User: The target is the ribbon-helix-helix antitoxin of a Eubacteriales toxin-antitoxin system.

Target sequence: MVKDAYDMFFKNISMQFHDDSLVNALVEDAEELAKYGEKRVALENFLENVLANEVTISKEAVTLAEKAFSDAPNDYDIEIINELKKTDVT

Starting antibody Fv, its H: and L: chains each numbered sequentially: VH: EVQLVESGAEVVKPGASVKMSCKASGYTFTHFPMHWIKQTPGQGLEWIGAISPKSGYTSYTQKFKVKATLTSDKSSSTAYMQLSSLTSEDSAVYFCARYDKITRYGLAYWGQGTSVTVSS VL: DIVMTQSPASLTVSLGQRATISCRASKSYGKPLDRHLHWYQQRPGQPPKLLIYLISNLASGVPARFNGSGSGTDFTLNIHPVEEEDAATYYCQHNNIYPGTFGSGTKLEIK

Backbone model:
């Protein structure tokens, strides 16, 4: 997992959504998994719930998530990114 | 091994409240949300909601937003559900459940169920 | 939120035959999330048991006569050949951290 892109992704999310209770909860859940070395699962779970709850994240955030997965690409994570690219971004 | 142990059966009067518990063991309690499910006798499963033990965030199906309150206590690894203003429609079995990382949100672990009977 | 519709509500099947249970989601969230479709078996007096996860993967200890399939919004549970121990209620579910939704259930009886 590309660590700098992962960190920049969640920084971008926190700046955009600092007052959103759902997104803040999802970020805290991701931080918990990351403490135990599960950063890839943390990012996957976060993005899955962004999609499930129809949260619109910026194009910059989608690009950072794609970069974070780029060191070990798999079909599932590519599908997540492709789905995010279909939504309206801000 | 993961275990979810729920509190015992409750017989309560209409208009009262009840609070049931789900004690978790065999994993780090803050790693997974706890889900709560209602089953009416002989009928289907209804997803009530879930709580993140780390953040305390709760999400409910609209039907249960007023009826149910989910809380948790990290120090005892216990999740709670309170049901308020009980009516006969609240008589049911209530399950806590947790998904597994491998099952990708499939609820692999279930409590044994807490039976609530609302009667006069 | 997704609404999950199961059919039929009940089903009686002869021993050794095929049981087919359908589950339909009210919308698609796209390919990865559509896969978060699970099946549960519940025998009377027991908690539900995870039967199939992610459309088609058998949970531990589930015999190969159970088969899940589908994509998009349409999903199917097949049981072939049906055995007496399969008498139970079956539920589909679309689930994430938030939210989750069960189907209405299908009661299978063996004659």
């Amino acid at each position: 997992m590309v660590k700098d892109a992962y960190d920049m992704f969640f920084k971008n999310i926190s700046m955009q959504f600092h007052d959103d209770s759902l997104v803040n909860a999802l970020v805290e859940d991701a931080e918990e998994l990351a403490k135990y070395g599960e950063k890839r699962v943390a990012l996957e779970n976060f993005l899955e719930n962004v999609l499930a709850n129809e949260v619109t994240i910026s194009k910059e955030a989608v690009t950072l998530a794609e970069k974070a997965f780029s060191d070990a690409p798999n079909d599932y994570d590519i599908e997540i990114i492709n789905e995010l690219k279909k939504t309206d971004v801000t | 091994e993961v275990q979810l142990v729920e509190s015992g059966a409750e017989v309560v009067k209409p208009g009262a409240s009840v609070k049931m518990s789900c004690k978790a063991s065999g994993y780090t309690f803050t790693h997974f949300p706890m889900h709560w499910i209602k089953q009416t006798p002989g009928q289907g499963l209804e997803w009530i909601g879930a709580i993140s033990p780390k953040s305390g965030y709760t999400s409910y199906t609209q039907k249960f937003k007023v009826k149910a309150t989910l809380t948790s206590d990290k120090s005892s690894s216990t999740a709670y559900m309170q049901l308020s203003s009980l009516t006969s429609e609240d008589s049911a079995v209530y399950f806590c459940a947790r998904y597994d990382k491998i099952t990708r949100y499939g609820l692999a672990y279930w409590g044994q169920g807490t039976s609530v009977t609302v009667s006069s | 939120d997704i609404v999950m519709t199961q059919s039929p509500a009940s089903l009686t099947v002869s021993l050794g035959q095929r049981a087919t249970i359908s589950c339909r989601a009210s919308k698609s969230y796209g390919k990865p999330l559509d896969r978060h479709l699970h099946w549960y078996q519940q025998r009377p007096g027991q908690p539900p048991k995870l039967l199939i996860y992610l459309i088609s993967n058998l949970a531990s200890g589930v015999p190969a006569r159970f088969n899940g399939s589908g994509s998009g919004t349409d999903f199917t549970l097949n049981i072939h050949p049906v055995e007496e121990e399969d008498a139970a209620t079956y539920y589909c579910q679309h689930n994430n951290i938030y939210p989750g939704t069960f189907g209405s259930g299908t009661k299978l009886e063996i004659k």

Advisor: All structures and binding outcomes here are predicted from models, not measured.

User: The first design is L:Gly30Pro/L:Pro99Leu. The glycine grazes the target's Glu83, and the proline its Asn53. What happens?

Advisor: Predicted binding is stronger, so this becomes the parent sequence. L:Pro30 rests against Glu83 and may stiffen CDR-L1, while L:Leu99 only brushes Ala52. Either mutation could be responsible.

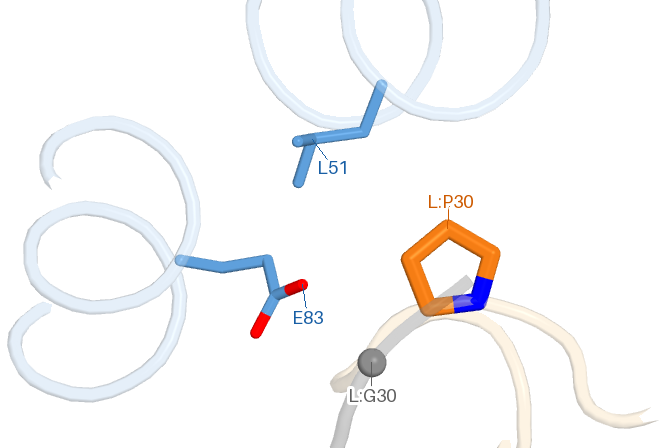
L:Gly30Pro near Leu51 and Glu83, with old side chains gray, new ones orange and target residues blue. Only one of the repeated predictions is pictured each time, with dashes for its possible hydrogen bonds; only those that persist from model to model count as bonds in the text.

User: What about H:Ser55Pro/H:Tyr57Arg in CDR-H2? The serine lies against Ala25 and Glu28, the tyrosine against Ser21, Leu22 and Ala25.

Advisor: It is a far poorer predicted binder, with no reliable placement on the target. Proline may distort the loop, and arginine may suit that uncharged patch badly.

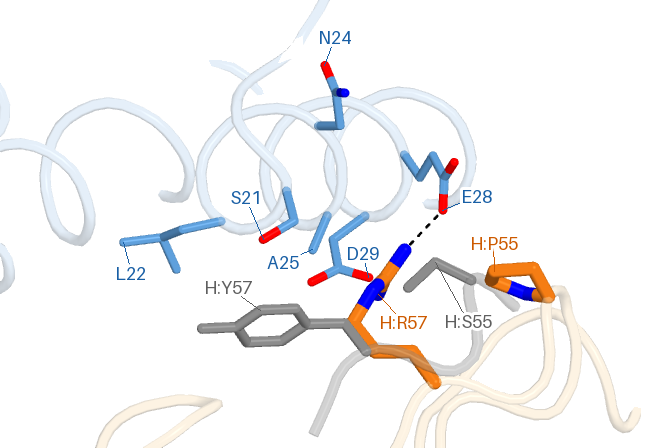
H:Ser55Pro/H:Tyr57Arg with Ser21, Leu22, Ala25 and Glu28.

User: In H:Thr30Leu/H:Arg104Asn, the threonine hydrogen-bonds to Glu32, while the CDR-H3 arginine pairs with Glu44 and Glu48 and touches Tyr76. The result?

Advisor: The modelled interface deteriorates. Neither replacement keeps a stable contact. Short, neutral asparagine cannot form salt bridges, a likely cost against these glutamates.

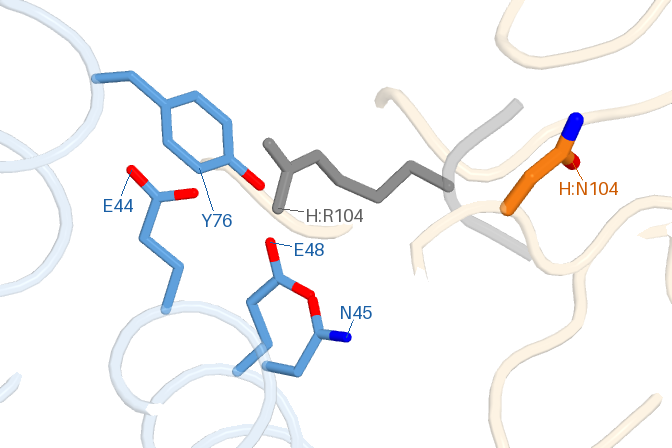
H:Arg104Asn with Glu44, Glu48 and Tyr76.

User: And H:Tyr57Ser/L:Ile97Lys/L:Tyr98Asn? H:Tyr57 covers Ser21, Leu22 and Ala25. In CDR-L3, L:Ile97 touches Asn49 and bonds to it through the backbone; L:Tyr98 meets Ala25, Leu26 and Asp29.

Advisor: Predicted binding is much weaker, and the complex has no dependable model. Removing so much nonpolar surface probably undermines packing on this helix.

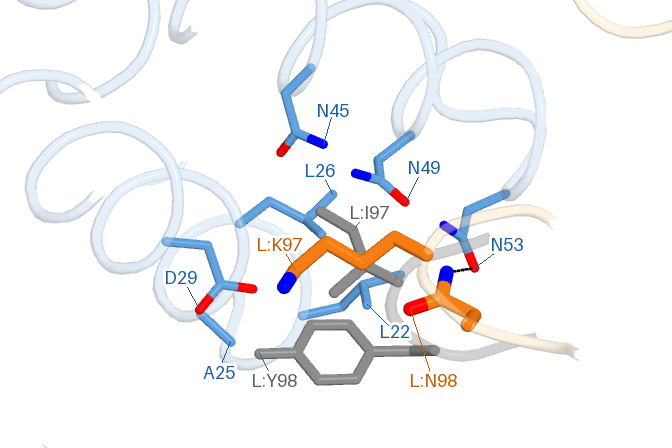
L:Ile97Lys/L:Tyr98Asn with Ala25, Leu26, Asp29 and Asn49.

User: How does H:Ser55Tyr/H:Tyr105Leu fare? The serine touches Ala25 and Glu28; the tyrosine hydrogen-bonds to Asn45, Glu48 and Asn49.

Advisor: This is a poorer predicted binder. The antibody shifts, H:Tyr55 spreads to Ser21 and Asn24, and H:Leu105 loses hold. Leucine may not fill the space the ring occupied.

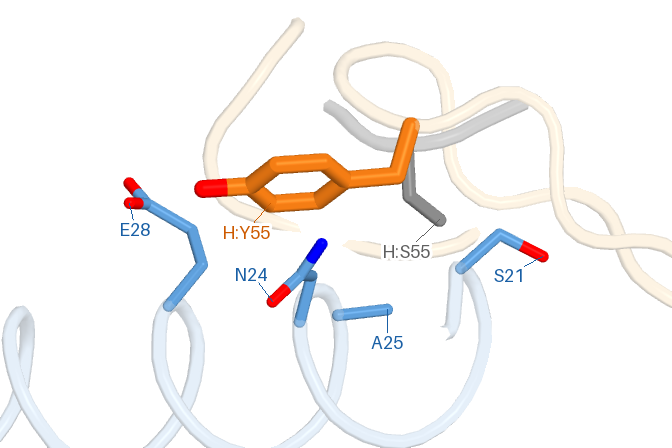
H:Ser55Tyr with Ser21, Asn24, Ala25 and Glu28, the old binder overlaid on the new pose.

User: Next is H:His31Ser/H:Lys101His/L:Ile97Leu. The histidine touches Glu32 and Tyr36, the lysine pairs with Glu38 beside Val41, and the isoleucine contacts Asn49.

Advisor: The modelled interface improves, making this the parent sequence. H:Ser31 hydrogen-bonds to Glu32, H:His101 settles on Leu33 and Tyr36, and L:Leu97 reaches Asp29 while keeping the backbone bond to Asn49. H:Ser52 and H:Ser55 now bond to Glu28, and H:Tyr99 to Asp29. Together these apparently outweigh the lost salt bridge.

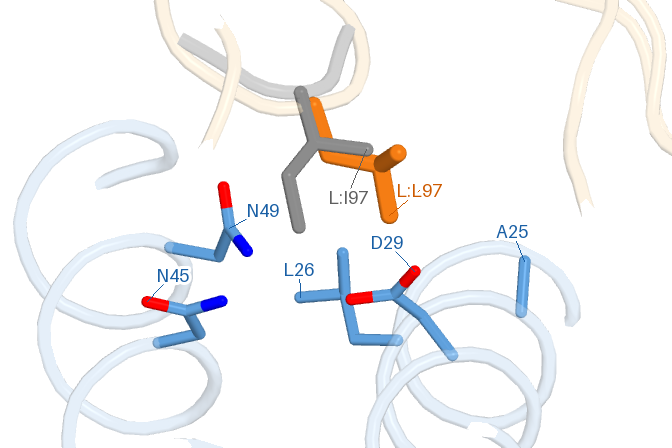
L:Ile97Leu with Leu26, Asp29 and Asn49.

User: What of L:Leu97Tyr/L:Leu99Gly, where the leucines touch Asp29 and Asn49, and Ala52, respectively?

Advisor: Predicted binding is far weaker. L:Tyr97 reaches Leu26 and bonds to Asp29, but the backbone bond to Asn49 goes, as do the serine bonds to Glu28. L:Gly99 leaves Ala52 and may loosen the loop.

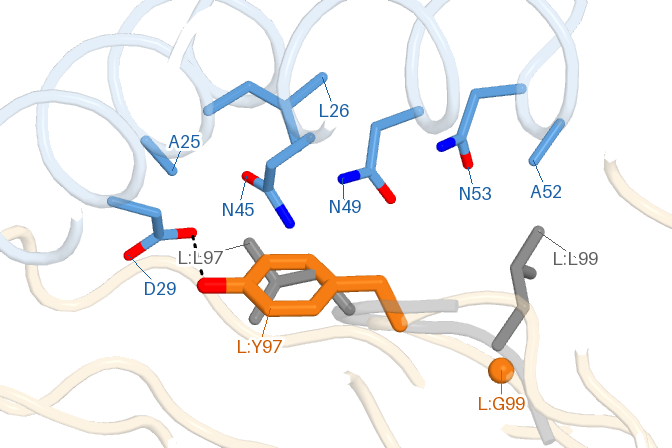
L:Leu97Tyr/L:Leu99Gly with Leu26, Asp29, Asn49 and Ala52.

User: Consider H:Ser55Asp/H:Tyr105Gln/L:Lys31Arg. The serine bonds to Glu28, the tyrosine bonds to Asp29 and Asn49 and touches Asn45, and the lysine lies on Glu79.

Advisor: The design is a poorer predicted binder. H:Asp55 touches only Ala25, H:Gln105 makes no lasting contact, and L:Arg31 merely skims Leu51, Glu79 and Glu83. Losing the ring and placing an acid near Glu28 are both plausible costs.

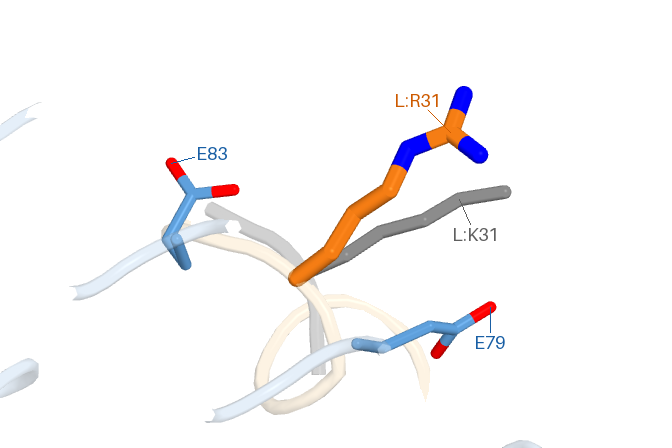
L:Lys31Arg with Glu79 and Glu83.

User: And L:Arg35Glu/L:Leu97Ile? The CDR-L1 arginine lies on Tyr76 and pairs with Glu79; the leucine meets Asp29 and Asn49.

Advisor: The modelled interface deteriorates. L:Ile97 keeps similar contacts, though the serine bonds to Glu28 disappear. L:Glu35 still touches Tyr76 but sits near Glu79, probably turning attraction into repulsion.

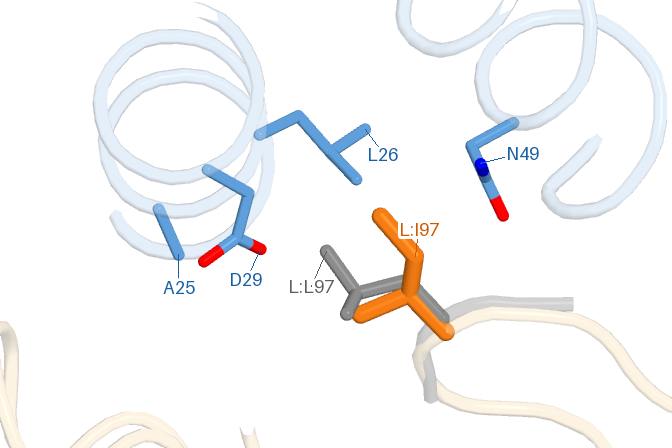
L:Leu97Ile with Asp29 and Asn49.

User: H:Ser52Phe/L:Arg35Tyr replaces a serine bonded to Glu28 and that same arginine. What follows?

Advisor: Much weaker predicted binding. The rings lie against Glu28 and Tyr76 respectively, but the hydrogen bond and the Glu79 salt bridge are gone. Packing seems an inadequate substitute at these acidic sites.

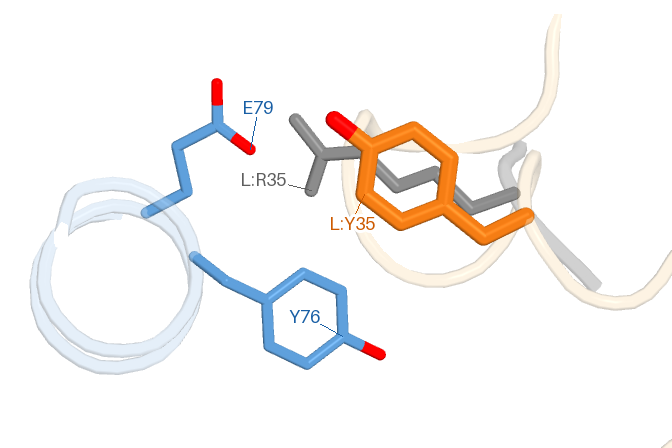
L:Arg35Tyr with Tyr76 and Glu79.

User: What about H:His101Phe/H:Ala108Val/L:Leu97Ile? The histidine rests on Leu33 and Tyr36, the alanine has no regular partner, and the leucine meets Asp29 and Asn49.

Advisor: Predicted binding is weaker. H:Phe101 only grazes the histidine's partners, H:Val108 stays off the target, and L:Ile97 packs without the backbone bond to Asn49. Looser packing or lost bonds, including those to Glu28, could be responsible.

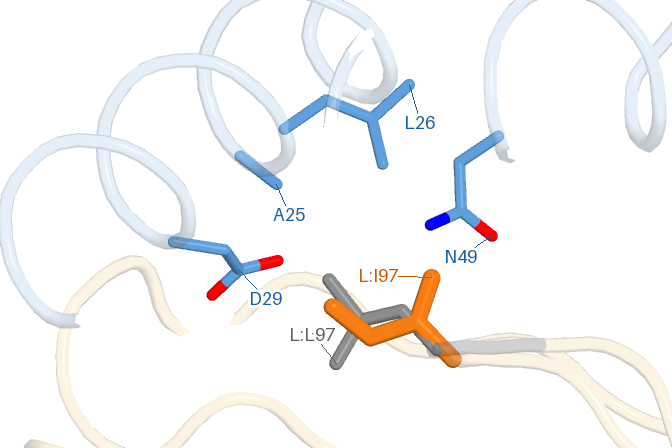
L:Leu97Ile with Leu26, Asp29 and Asn49.

User: Then comes H:Arg104Asn/L:Leu97Ile. Here the arginine pairs with Glu44 and Glu48 and bonds to Asn45 and Tyr76; the leucine is as before.

Advisor: The modelled interface deteriorates sharply. H:Asn104 hardly reaches Asn45 and Glu48, and L:Ile97 lacks the backbone bond. The missing charge probably matters, though the isoleucine may contribute.

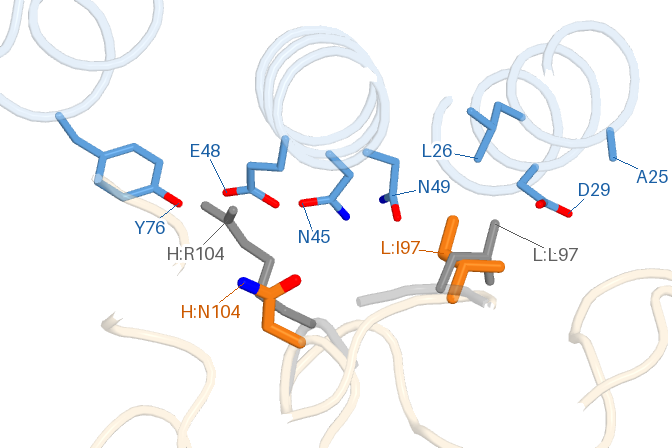
H:Arg104Asn/L:Leu97Ile with Asp29, Asn45, Glu48 and Asn49.

User: How about H:Ser55Arg/H:Arg104Tyr, changing the serine bonded to Glu28 and the arginine paired with Glu44 and Glu48?

Advisor: It is a much poorer predicted binder. H:Arg55 forms a salt bridge with Glu28, but H:Tyr104 just brushes Val41 and Asn45. A positive charge elsewhere apparently cannot replace the one at H:104.

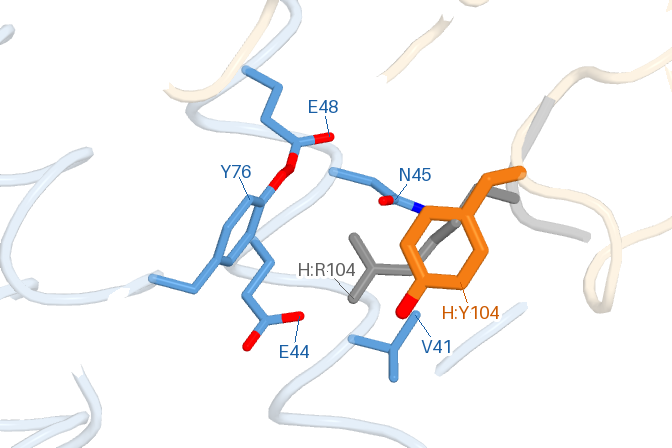
H:Arg104Tyr with Val41, Glu44, Asn45 and Glu48.

User: In H:Ser31Asp/L:Tyr98Leu, the serine bonds to Glu32 and the tyrosine covers Ala25. What is predicted?

Advisor: Far weaker predicted binding. H:Asp31 engages Lys35 and Tyr36 but sits close to Glu32, and L:Leu98 moves onto Leu22 and Leu26. Charge repulsion or the lost ring may outweigh those new contacts.

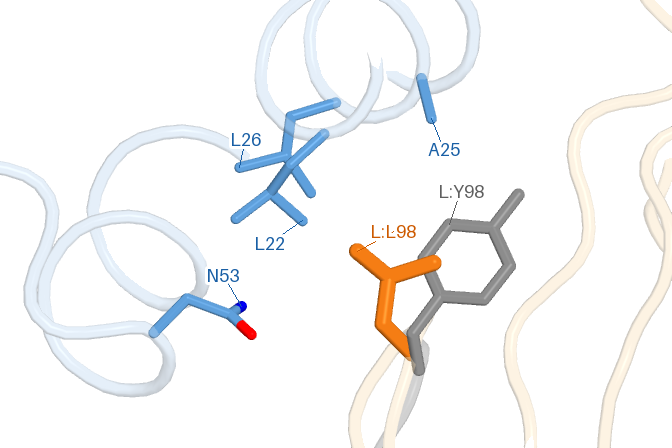
L:Tyr98Leu with Leu22, Ala25 and Leu26.

User: And L:Asn95Gln/L:Asn96Met in CDR-L3? L:Asn95 has no consistent target contact, and L:Asn96 touches Ala52.

Advisor: This is a better predicted binder and becomes the parent sequence. L:Met96 extends across Glu48, Asn49 and Ala52, and L:Arg35 gains a salt bridge with Glu44. Methionine's long, flexible side chain plausibly adds packing, though L:Gln95, still off the target, could help indirectly.

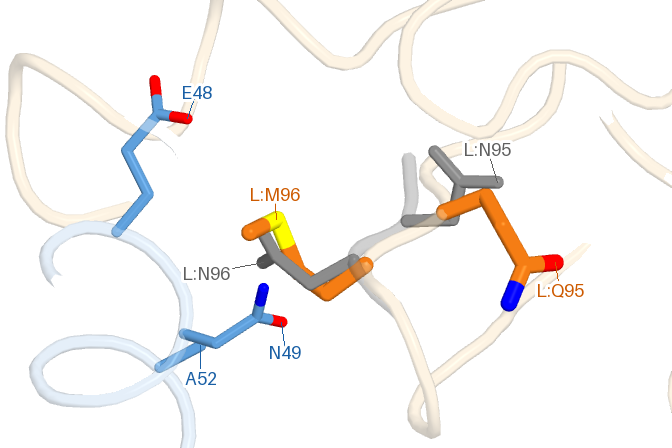
L:Asn95Gln/L:Asn96Met with Glu48, Asn49 and Ala52.

User: What does H:Ser55Leu/H:Tyr105Phe do? The serine bonds to Glu28, the tyrosine to Asp29, Asn45 and Asn49.

Advisor: Predicted binding is about the same, so the parent sequence stays. H:Leu55 lies along Asn24, Ala25 and Glu28, and H:Phe105 rests on Asn45 without the hydrogen bonds. The ring may matter more than its hydroxyl.

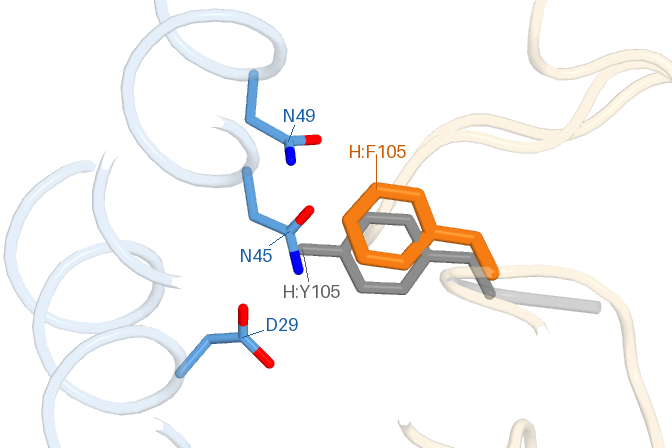
H:Tyr105Phe with Asp29, Asn45 and Asn49.

User: And H:Tyr105Phe/L:Pro30Arg/L:Leu99Met? The tyrosine has those same bonds, the proline touches Glu83 and the leucine Ala52.

Advisor: The modelled interface holds roughly level, and the parent sequence is retained. H:Phe105 stays on Asn45 and L:Met99 on Ala52. L:Arg30 pairs with Glu83 and bonds to Thr87 and the Leu51 backbone. The contacts don't explain why this brings no net gain.

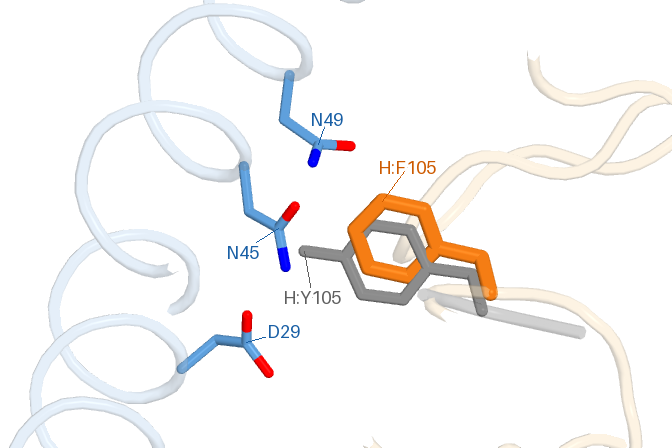
H:Tyr105Phe beside Asp29, Asn45 and Asn49.

User: Which design is best overall?

Advisor: The one combining H:His31Ser/H:Lys101His with L:Gly30Pro/L:Asn95Gln/L:Asn96Met/L:Ile97Leu/L:Pro99Leu. It is a far better predicted binder than the start, with a confidently modelled interface.

Its sequence is: VH: EVQLVESGAEVVKPGASVKMSCKASGYTFTSFPMHWIKQTPGQGLEWIGAISPKSGYTSYTQKFKVKATLTSDKSSSTAYMQLSSLTSEDSAVYFCARYDHITRYGLAYWGQGTSVTVSS VL: DIVMTQSPASLTVSLGQRATISCRASKSYPKPLDRHLHWYQQRPGQPPKLLIYLISNLASGVPARFNGSGSGTDFTLNIHPVEEEDAATYYCQHQMLYLGTFGSGTKLEIK

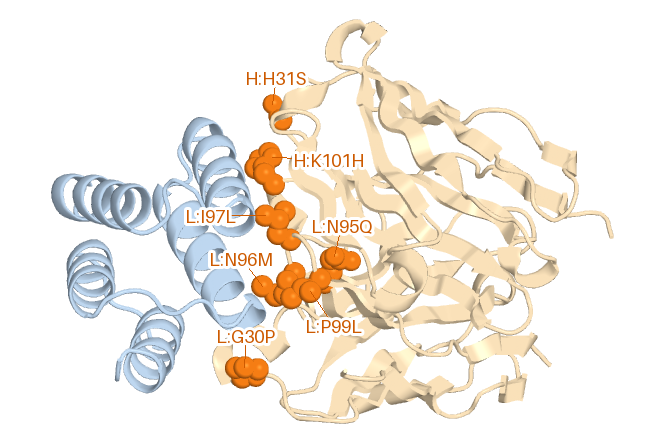
The whole final complex, target pale blue and binder pale orange, with side chains that differ from the start as orange spheres.

User: What does this target want from a binder?

Advisor: The predictions favor well-placed positive charges and hydrogen-bond donors against its acidic helices, with close packing between them, though no mutation appears alone. Arginine is preferred at H:104 and L:35, facing Glu44 and Glu48. Serines at H:31 and H:52 suit Glu32 and Glu28, while H:55 tolerates serine or leucine.

For packing, they favor tyrosines at H:57 and L:98 around Ala25, tyrosine or phenylalanine at H:105 against Asn45, and histidine at H:101 on Tyr36. Methionine at L:96 and leucines at L:97 and L:99 cover Leu26, Asp29 and the Glu48 to Ala52 stretch, while L:Pro32 and L:Leu33 keep their packing around Tyr76 and Leu51.

They disfavor acids beside the target's glutamates, removing those arginines or aromatic rings, and returning L:97 to isoleucine. A new salt bridge does not by itself ensure stronger predicted binding.